Interviewer: The target is a protease inhibitor from a rosid plant: MTRNQLGPSQLADPSQLAETLIETKSEGKRSLKVTNCKGKSSWPELIGVKGTVAEATIERENPLVDAIIVLEGTPVTRDFLCDRVRVWVNTDGIVTQIPHIG

The starting binder is a nanobody, numbered sequentially along its chain: EVQLQASGGGLVQAGGSLRLSCAASGRTSDIKATAWFRQAPGKEREFVTAIRWKTGRTSYTDSVKGRFTISRDNAKNTVYLEMNSLKPEDTAVYYCATLELFLNDYDDDESLYDYWGQGTQVTVSS

Here is the predicted structure of the unmutated complex.
Amino acid sequence: MTRNQLGPSQLADPSQLAETLIETKSEGKRSLKVTNCKGKSSWPELIGVKGTVAEATIERENPLVDAIIVLEGTPVTRDFLCDRVRVWVNTDGIVTQIPHIG
Amino acid sequence: EVQLQASGGGLVQAGGSLRLSCAASGRTSDIKATAWFRQAPGKEREFVTAIRWKTGRTSYTDSVKGRFTISRDNAKNTVYLEMNSLKPEDTAVYYCATLELFLNDYDDDESLYDYWGQGTQVTVSS
């Protein structure tokens, strides 16, 4: 099932994976979707926060994830994990992207 | 500070088994992962395996997959390494180390590990 649902064309903004899972079906129609991940999945409020503070906040607010600080420009894998939140930081250690599960 | 005590090494014949322990004490609440590294005579220290304390996710270097199993007892702050089907090339000093902050998707980079045990000798005779 797509999302609209698993539908590939609805990824207008890939930075918002949880947001892209907009539930257009009435509640029972979704097939496999990324929402199998449990707990808070996105932290838009942490942009501009110090990376170590963001890491601690994320792990406190979702005890099922590890937060990983990643310097902007570092190559990373293209996989998806429900137990990982990458915290992208600039060279000053400041969060530059909305942290989210993935 | 975290103190690590690695133990359980010894002399064993090829094909045998050993269980190593890494007991953590001190300020253990910040530990996120424990890894085992090993250093054979004349060789560089190399990553063997790691376990993430919160999620239980494990990783293994290819040469030990299927023979070694890492596990953790959170109540005792102790990580174990079960080594089965041991080979002479497994002979090394085995070190445990802990990490308090994940950086750049790496768990096999020894430079990211904050605290290290003294090591325990494993010798596998043929």

Where do they meet?

Designer: The structures and outcomes here are all computed, not measured. The site spans the target's helical Glu55 and Glu59, a strand from Asp66 to Leu71, and nearby loops and strands. The binder's CDR1 and CDR2 face acidic residues, while CDR3 pairs with that strand and reaches target Arg86. In any contact, I name the binder's residue first.

Interviewer: What does p.Phe102Arg do?

Designer: Phe102, in CDR3, packs against Asp66 and Ile68 and shares a backbone hydrogen bond with Ile69. Predicted binding is much weaker. Arginine only grazes Ile69, suggesting that it cannot replace the ring's packing in this loop.

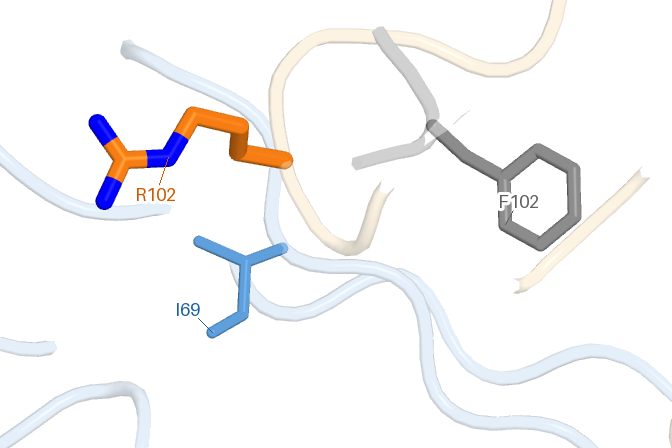
The p.Phe102Arg site near Ile69, with old side chains gray, new ones orange and target residues blue. Here and below, any dashes link polar atoms that lie close in one sampled model; the description keeps to bonds found in a majority of the models.

Interviewer: And p.Lys32His/p.Leu101Glu/p.Leu103Met?

Designer: Lys32, in CDR1, forms salt bridges with Glu55 and Glu59. In CDR3, Leu101 touches Glu55 and Ile69, and Leu103 touches Ile69. Computed binding drops sharply. No reliable pose emerges, and the three effects cannot be separated.

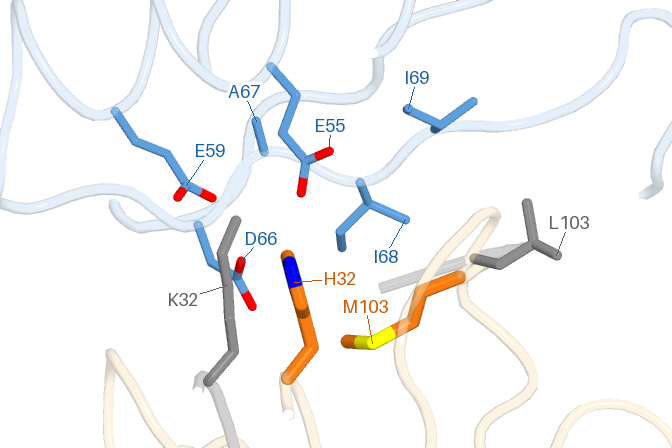
Substitutions p.Lys32His and p.Leu103Met with target Glu55, Glu59 and Asp66 to Ile69.

Interviewer: What about p.Leu103Pro?

Designer: Leu103 rests on Ile69. The predicted effect is strongly negative, and the complex has no dependable pose. Proline restricts the backbone and lacks an amide hydrogen, which probably disrupts strand pairing.

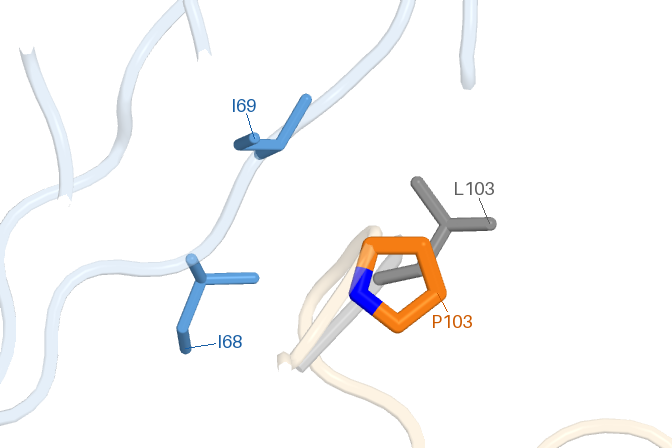
The p.Leu103Pro site with target Ile68 and Ile69.

Interviewer: How does p.Arg57Ser/p.Leu103Trp fare?

Designer: Arg57, in CDR2, lies against Leu81 and pairs with Asp83; Leu103 contacts Ile69. Predicted affinity is lower. Tryptophan still reaches Ile69, but serine holds nothing steadily. The lost salt bridge is a plausible cause, though tryptophan's bulk could contribute.

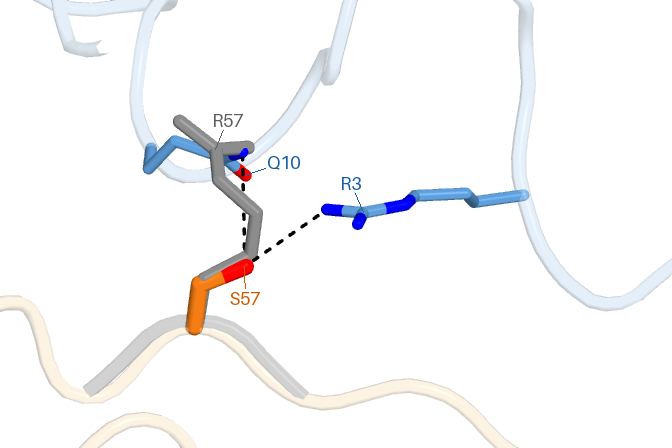
The p.Arg57Ser site with target Arg3 and Gln10.

Interviewer: And p.Arg52Asn/p.Phe102Met?

Designer: Arg52, in CDR2, forms a salt bridge with Asp66, which Phe102 also touches along with Ile68 and Ile69. The pair is predicted to impair binding greatly. The pose is uncertain; losing the charge, the ring or both could be responsible.

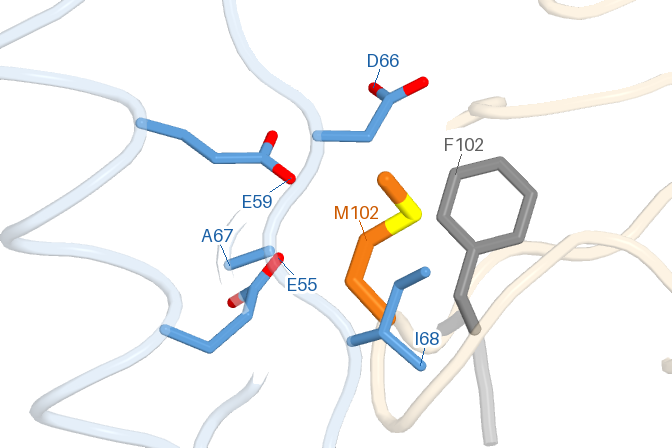
The p.Phe102Met site with target Asp66, Ala67 and Ile68.

Interviewer: What happens with p.Lys32His alone?

Designer: Lys32 bridges to both helix glutamates, Glu55 and Glu59. Computed binding goes far down, leaving no trustworthy pose. Histidine is shorter and mostly neutral, so this acidic patch probably needs lysine's reach and charge.

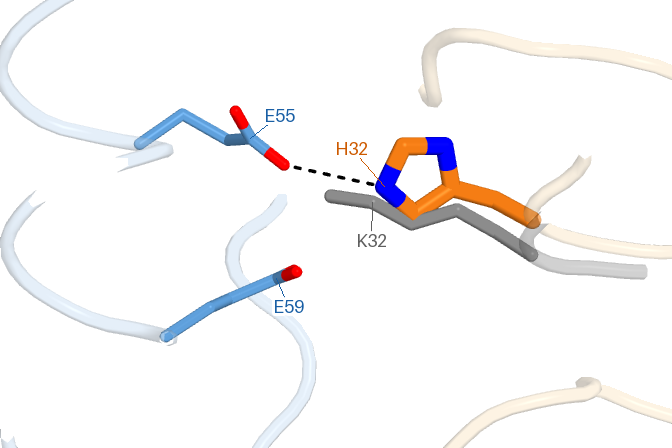
The p.Lys32His site with target Glu55 and Glu59.

Interviewer: What about p.Thr55Leu/p.Leu103Phe?

Designer: The binder's Thr55, in CDR2, touches Asp83, and Leu103 touches Ile69. Predicted affinity is higher, making this the baseline. Leu55 spreads across Leu64, Val65, Asp66 and Asp83, while Phe103 stays on Ile69. Lys54 leaves Pro63 and gains a salt bridge with Asp66. Broader packing may explain the gain, but neither substitution is isolated.

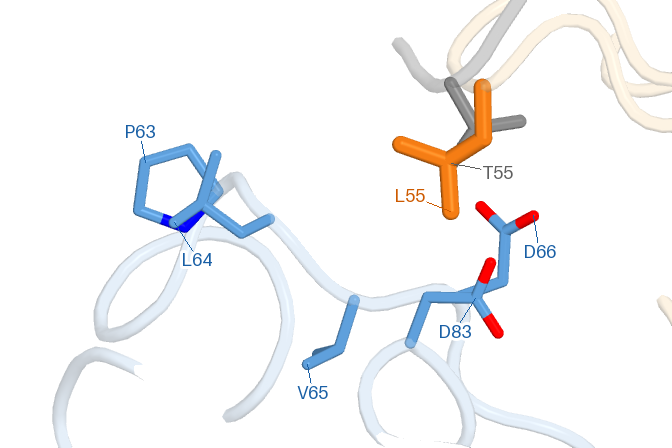
The p.Thr55Leu site with target Pro63 to Asp66 and Asp83.

Interviewer: And p.Tyr106Lys?

Designer: Tyr106, in CDR3, just brushes Pro75. Computed binding goes up, so the baseline now includes Lys106. Lysine finds no lasting partner, although Asp105 now touches Ile68. The contacts offer little explanation; a positive charge may suit this acidic loop.

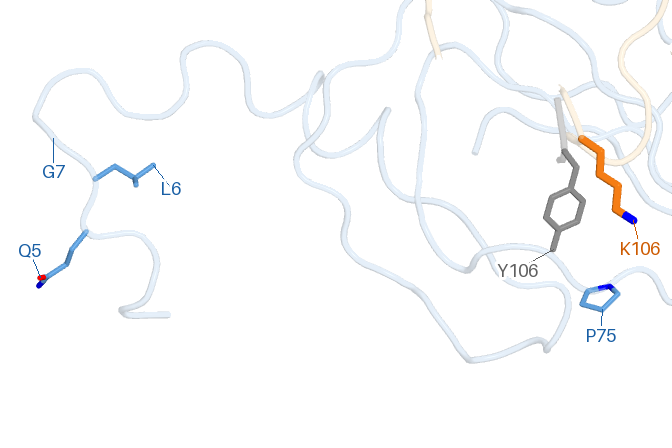
The p.Tyr106Lys site with target Gln5, Leu6, Gly7 and Pro75.

Interviewer: What does p.Phe102Arg do on this baseline?

Designer: Phe102 still packs against Asp66 and Ile68 and bonds to Ile69. Predicted binding is far weaker. Arginine hardly reaches Ile69, and other contacts go too: Lys54 with Asp66, Leu101 with Ile69, and Asn104 with Leu71. The ring seems to help seat its neighbors.

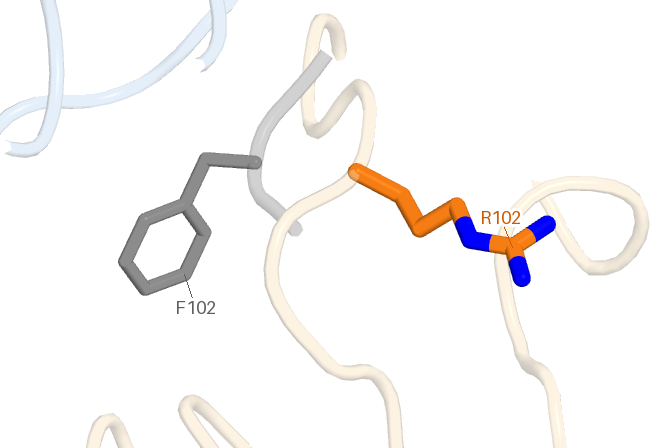
Close-up of the p.Phe102Arg site.

Interviewer: And p.Leu99Gln/p.Leu101Ser/p.Phe102Arg?

Designer: Leu99, in CDR3, has no regular partner. Leu101 covers Glu55 and Ile69, and Phe102 lies along the strand. The predicted effect is large and negative. None of the new residues keeps a contact, and Asn104 loses its hydrogen bonds to Leu71 and Thr74, suggesting a loosened loop.

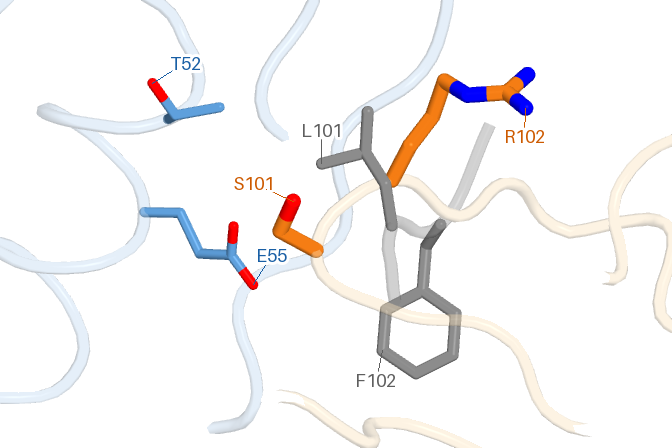
Substitutions p.Leu101Ser and p.Phe102Arg with target Thr52 and Glu55.

Interviewer: What about just p.Leu101Ser/p.Phe102Arg?

Designer: These positions supply packing on Glu55, Asp66, Ile68 and Ile69. Predicted affinity is much lower. Serine loses touch and arginine only skims Ile69. Phe103 trades its packing on Ile69 for a backbone hydrogen bond, a shift that apparently does not repay the lost contacts here.

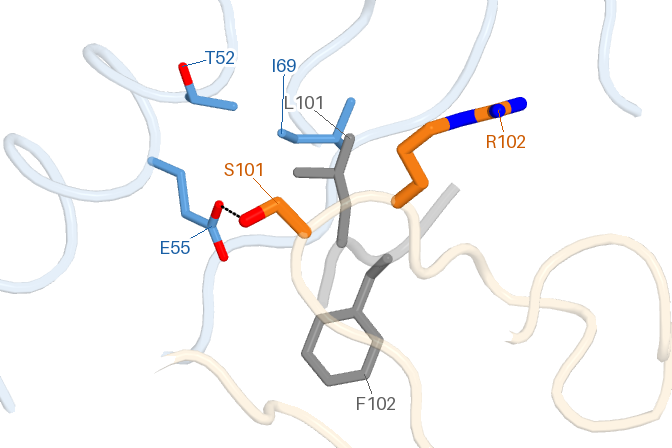
Substitutions p.Leu101Ser and p.Phe102Arg with target Thr52, Glu55 and Ile69.

Interviewer: How about p.Glu100Asp/p.Leu101Ser?

Designer: Glu100, in CDR3, has no stable contact; Leu101 sits against Glu55 and Ile69. Computed binding falls steeply. Aspartate also goes unpartnered, serine scarcely meets Glu55, and Asp105 leaves Ile68. Lost nonpolar cover may be the cost in this loop arrangement.

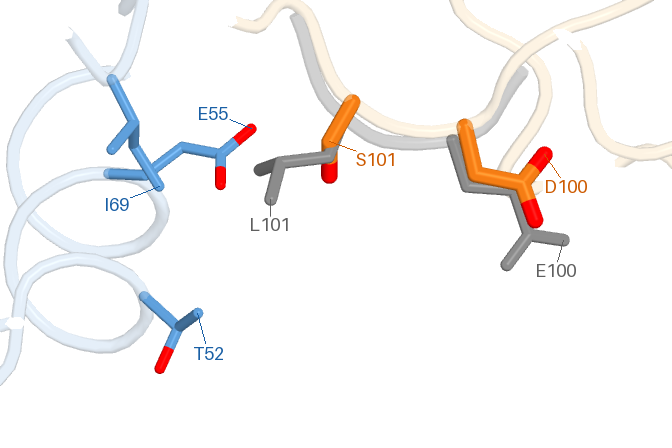
Substitutions p.Glu100Asp and p.Leu101Ser with target Thr52, Glu55 and Ile69.

Interviewer: And p.Phe102Arg/p.Asp114Lys?

Designer: Phe102 contacts Asp66, Ile68 and Ile69, while Asp114, late in CDR3, holds nothing on the target. This variant is predicted to impair binding severely. Arginine keeps the Ile68 packing and Ile69 bond, Lys114 finds no partner, and Lys54 loses Asp66. Those modest changes do not fully explain the drop.

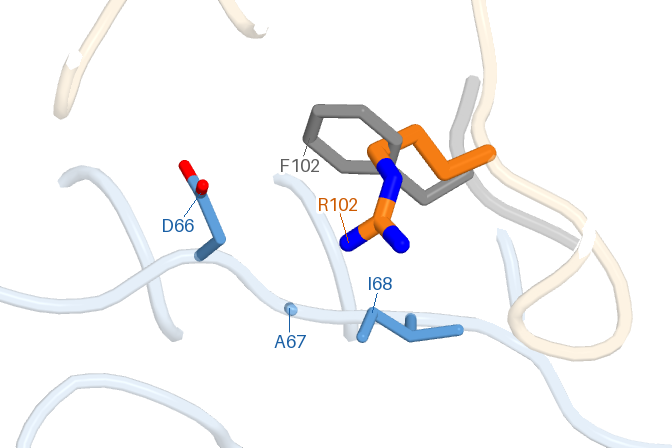
The p.Phe102Arg site with target Asp66, Ala67 and Ile68.

Interviewer: What does p.Arg57Ser/p.Phe103Leu/p.Asn104Gly do?

Designer: Arg57 holds Leu81 and Asp83, and Phe103 touches Ile69. Asn104, in CDR3, hydrogen-bonds to Ile69, Leu71 and Thr74. Predicted binding is much weaker. Leucine still meets Ile69, but serine disengages and glycine keeps only the Ile69 backbone bond. Asp105 gains Val76 and Thr77, apparently too little to offset the lost polar contacts.

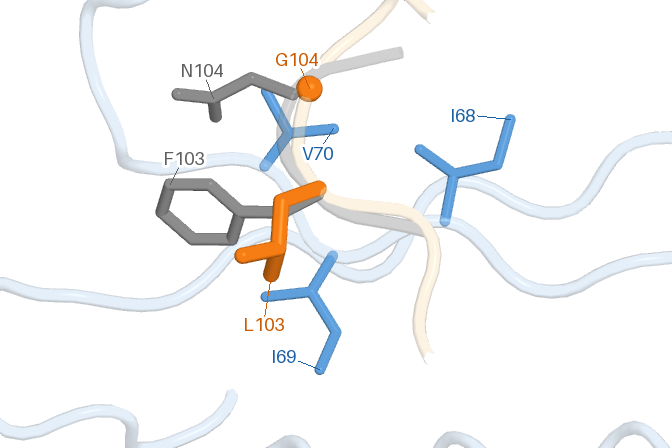
Substitutions p.Phe103Leu and p.Asn104Gly with target Ile68, Ile69 and Val70.

Interviewer: And p.Leu55Lys/p.Leu101Lys/p.Asn104Leu?

Designer: Leu55 covers Leu64 to Asp66 and Asp83, Leu101 meets Glu55 and Ile69, and Asn104 bonds to Ile69, Leu71 and Thr74. The predicted effect is heavily negative, with no credible pose. Charging two packing positions and removing a hydrogen-bonding side chain could each contribute.

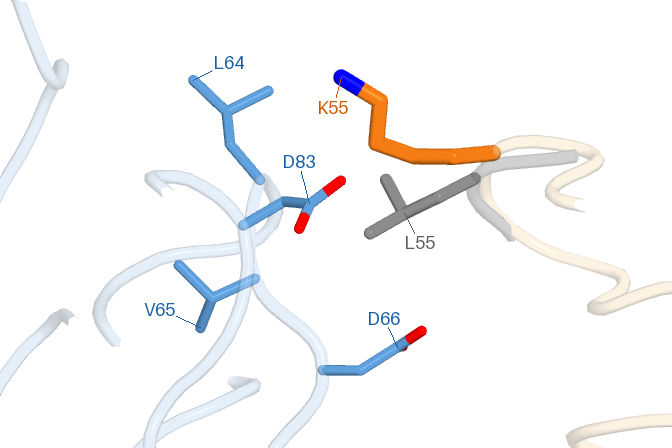
The p.Leu55Lys site with target Leu64, Val65, Asp66 and Asp83.

Interviewer: What about p.Leu99Gln/p.Phe102Arg?

Designer: Leu99 has no steady partner, and Phe102 engages Asp66, Ile68 and Ile69. Computed binding goes down a long way. Gln99 stays unpartnered. Arginine retains Ile68 and Ile69 and forms a salt bridge with Asp66, but Lys54 loses its own, and Asn104 loses its Thr74 bond. The new bridge may merely replace an existing one.

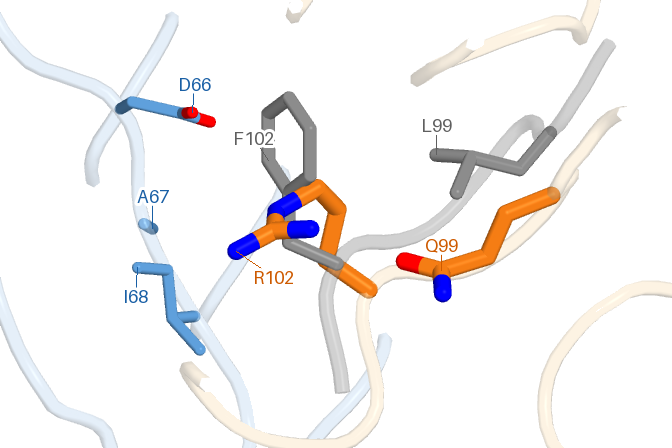
Substitutions p.Leu99Gln and p.Phe102Arg with target Asp66, Ala67 and Ile68.

Interviewer: How does p.Leu101Ser/p.Lys106Leu fare?

Designer: Leu101 packs against Glu55 and Ile69; Lys106 has no persistent contact. Predicted affinity is far lower. Serine just grazes Glu55, Leu106 finds no partner, and Asn104 loses its Thr74 bond. Packing removed without replacement is a likely factor, as is the lost charge.

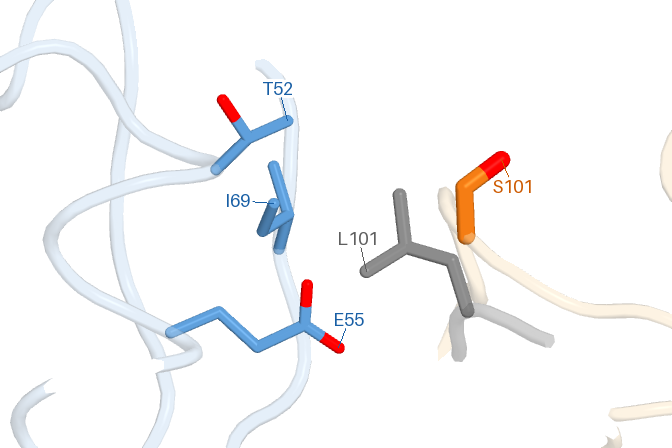
The p.Leu101Ser site with target Thr52, Glu55 and Ile69.

Interviewer: And p.Leu101Ser/p.Phe102Arg/p.Asp107Gly?

Designer: Leu101 and Phe102 contact Glu55, Asp66, Ile68 and Ile69, while Asp107, in CDR3, has no steady partner. Predicted binding is much stronger, and this becomes the baseline. Ser101 only brushes Ile69, but Arg102 moves to Leu71 and hydrogen-bonds to the Thr91 backbone. Phe103 takes over both the Ile68 packing and the Ile69 backbone bond. Arg52 gains Ile68, while the bridges from Lys32 to Glu59 and Lys54 to Asp66 disappear.

The same pair without p.Asp107Gly is predicted to impair binding greatly, so glycine makes the difference in this setting. It has no steady contact itself; its flexibility, or the removed charge, probably lets the loop settle one residue along the strand.

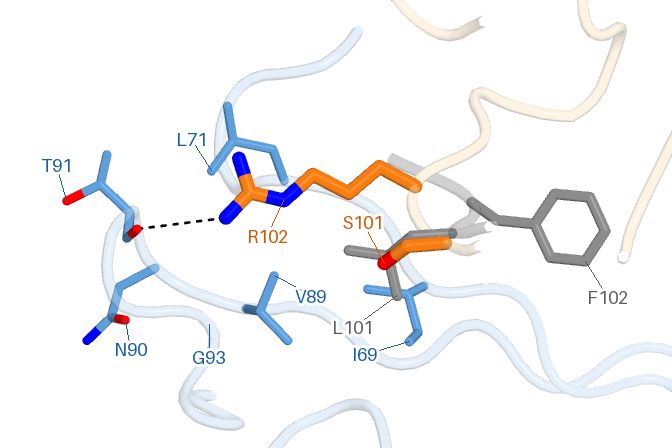
Substitutions p.Leu101Ser and p.Phe102Arg with target Ile69, Leu71 and Thr91.

Interviewer: Which design is best overall?

Designer: That one, carrying p.Thr55Leu/p.Leu101Ser/p.Phe102Arg/p.Leu103Phe/p.Tyr106Lys/p.Asp107Gly. Its modelled interface is confident, and its predicted binding is far stronger than the starting binder's: EVQLQASGGGLVQAGGSLRLSCAASGRTSDIKATAWFRQAPGKEREFVTAIRWKLGRTSYTDSVKGRFTISRDNAKNTVYLEMNSLKPEDTAVYYCATLESRFNDKGDDESLYDYWGQGTQVTVSS

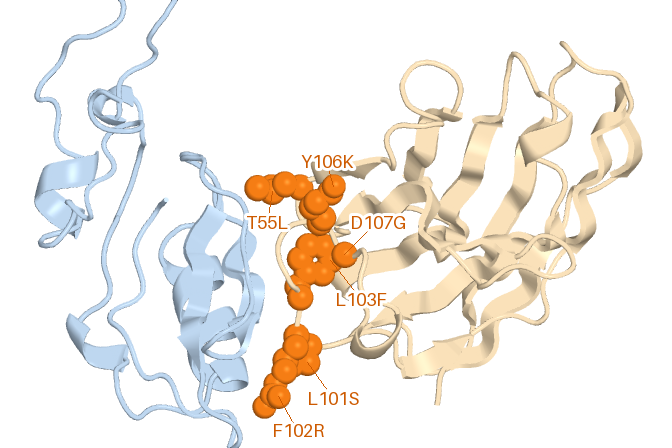
The whole final complex, with the target pale blue, the binder pale orange and side chains that differ from the start as orange spheres.

Interviewer: What does this target want from a binder?

Designer: The predictions favor long, positive side chains facing its acidic residues: Lys32 at Glu55, Lys54 at Glu59, Arg52 at Asp66 and Arg57 at Asp83. Leucine at binder position 55 fits beside Val65 and Asp66. At the other end, Asp105 pairs with Arg84 and Arg86 and hydrogen-bonds to Thr77, despite lying near the like-charged Asp79, and Lys106 rests on Thr77.

In the middle, they favor a phenylalanine on target Ile68 with its backbone bonded to Ile69. Binder position 102 supplies that at first, and position 103 does in the final design, where Arg102 reaches Leu71 and Thr91.

They disfavor histidine at 32, proline at 103 and variants that remove Arg57. They also disfavor serine at 101 or arginine at 102, except when the two come together with Gly107, so those three are best treated as a unit.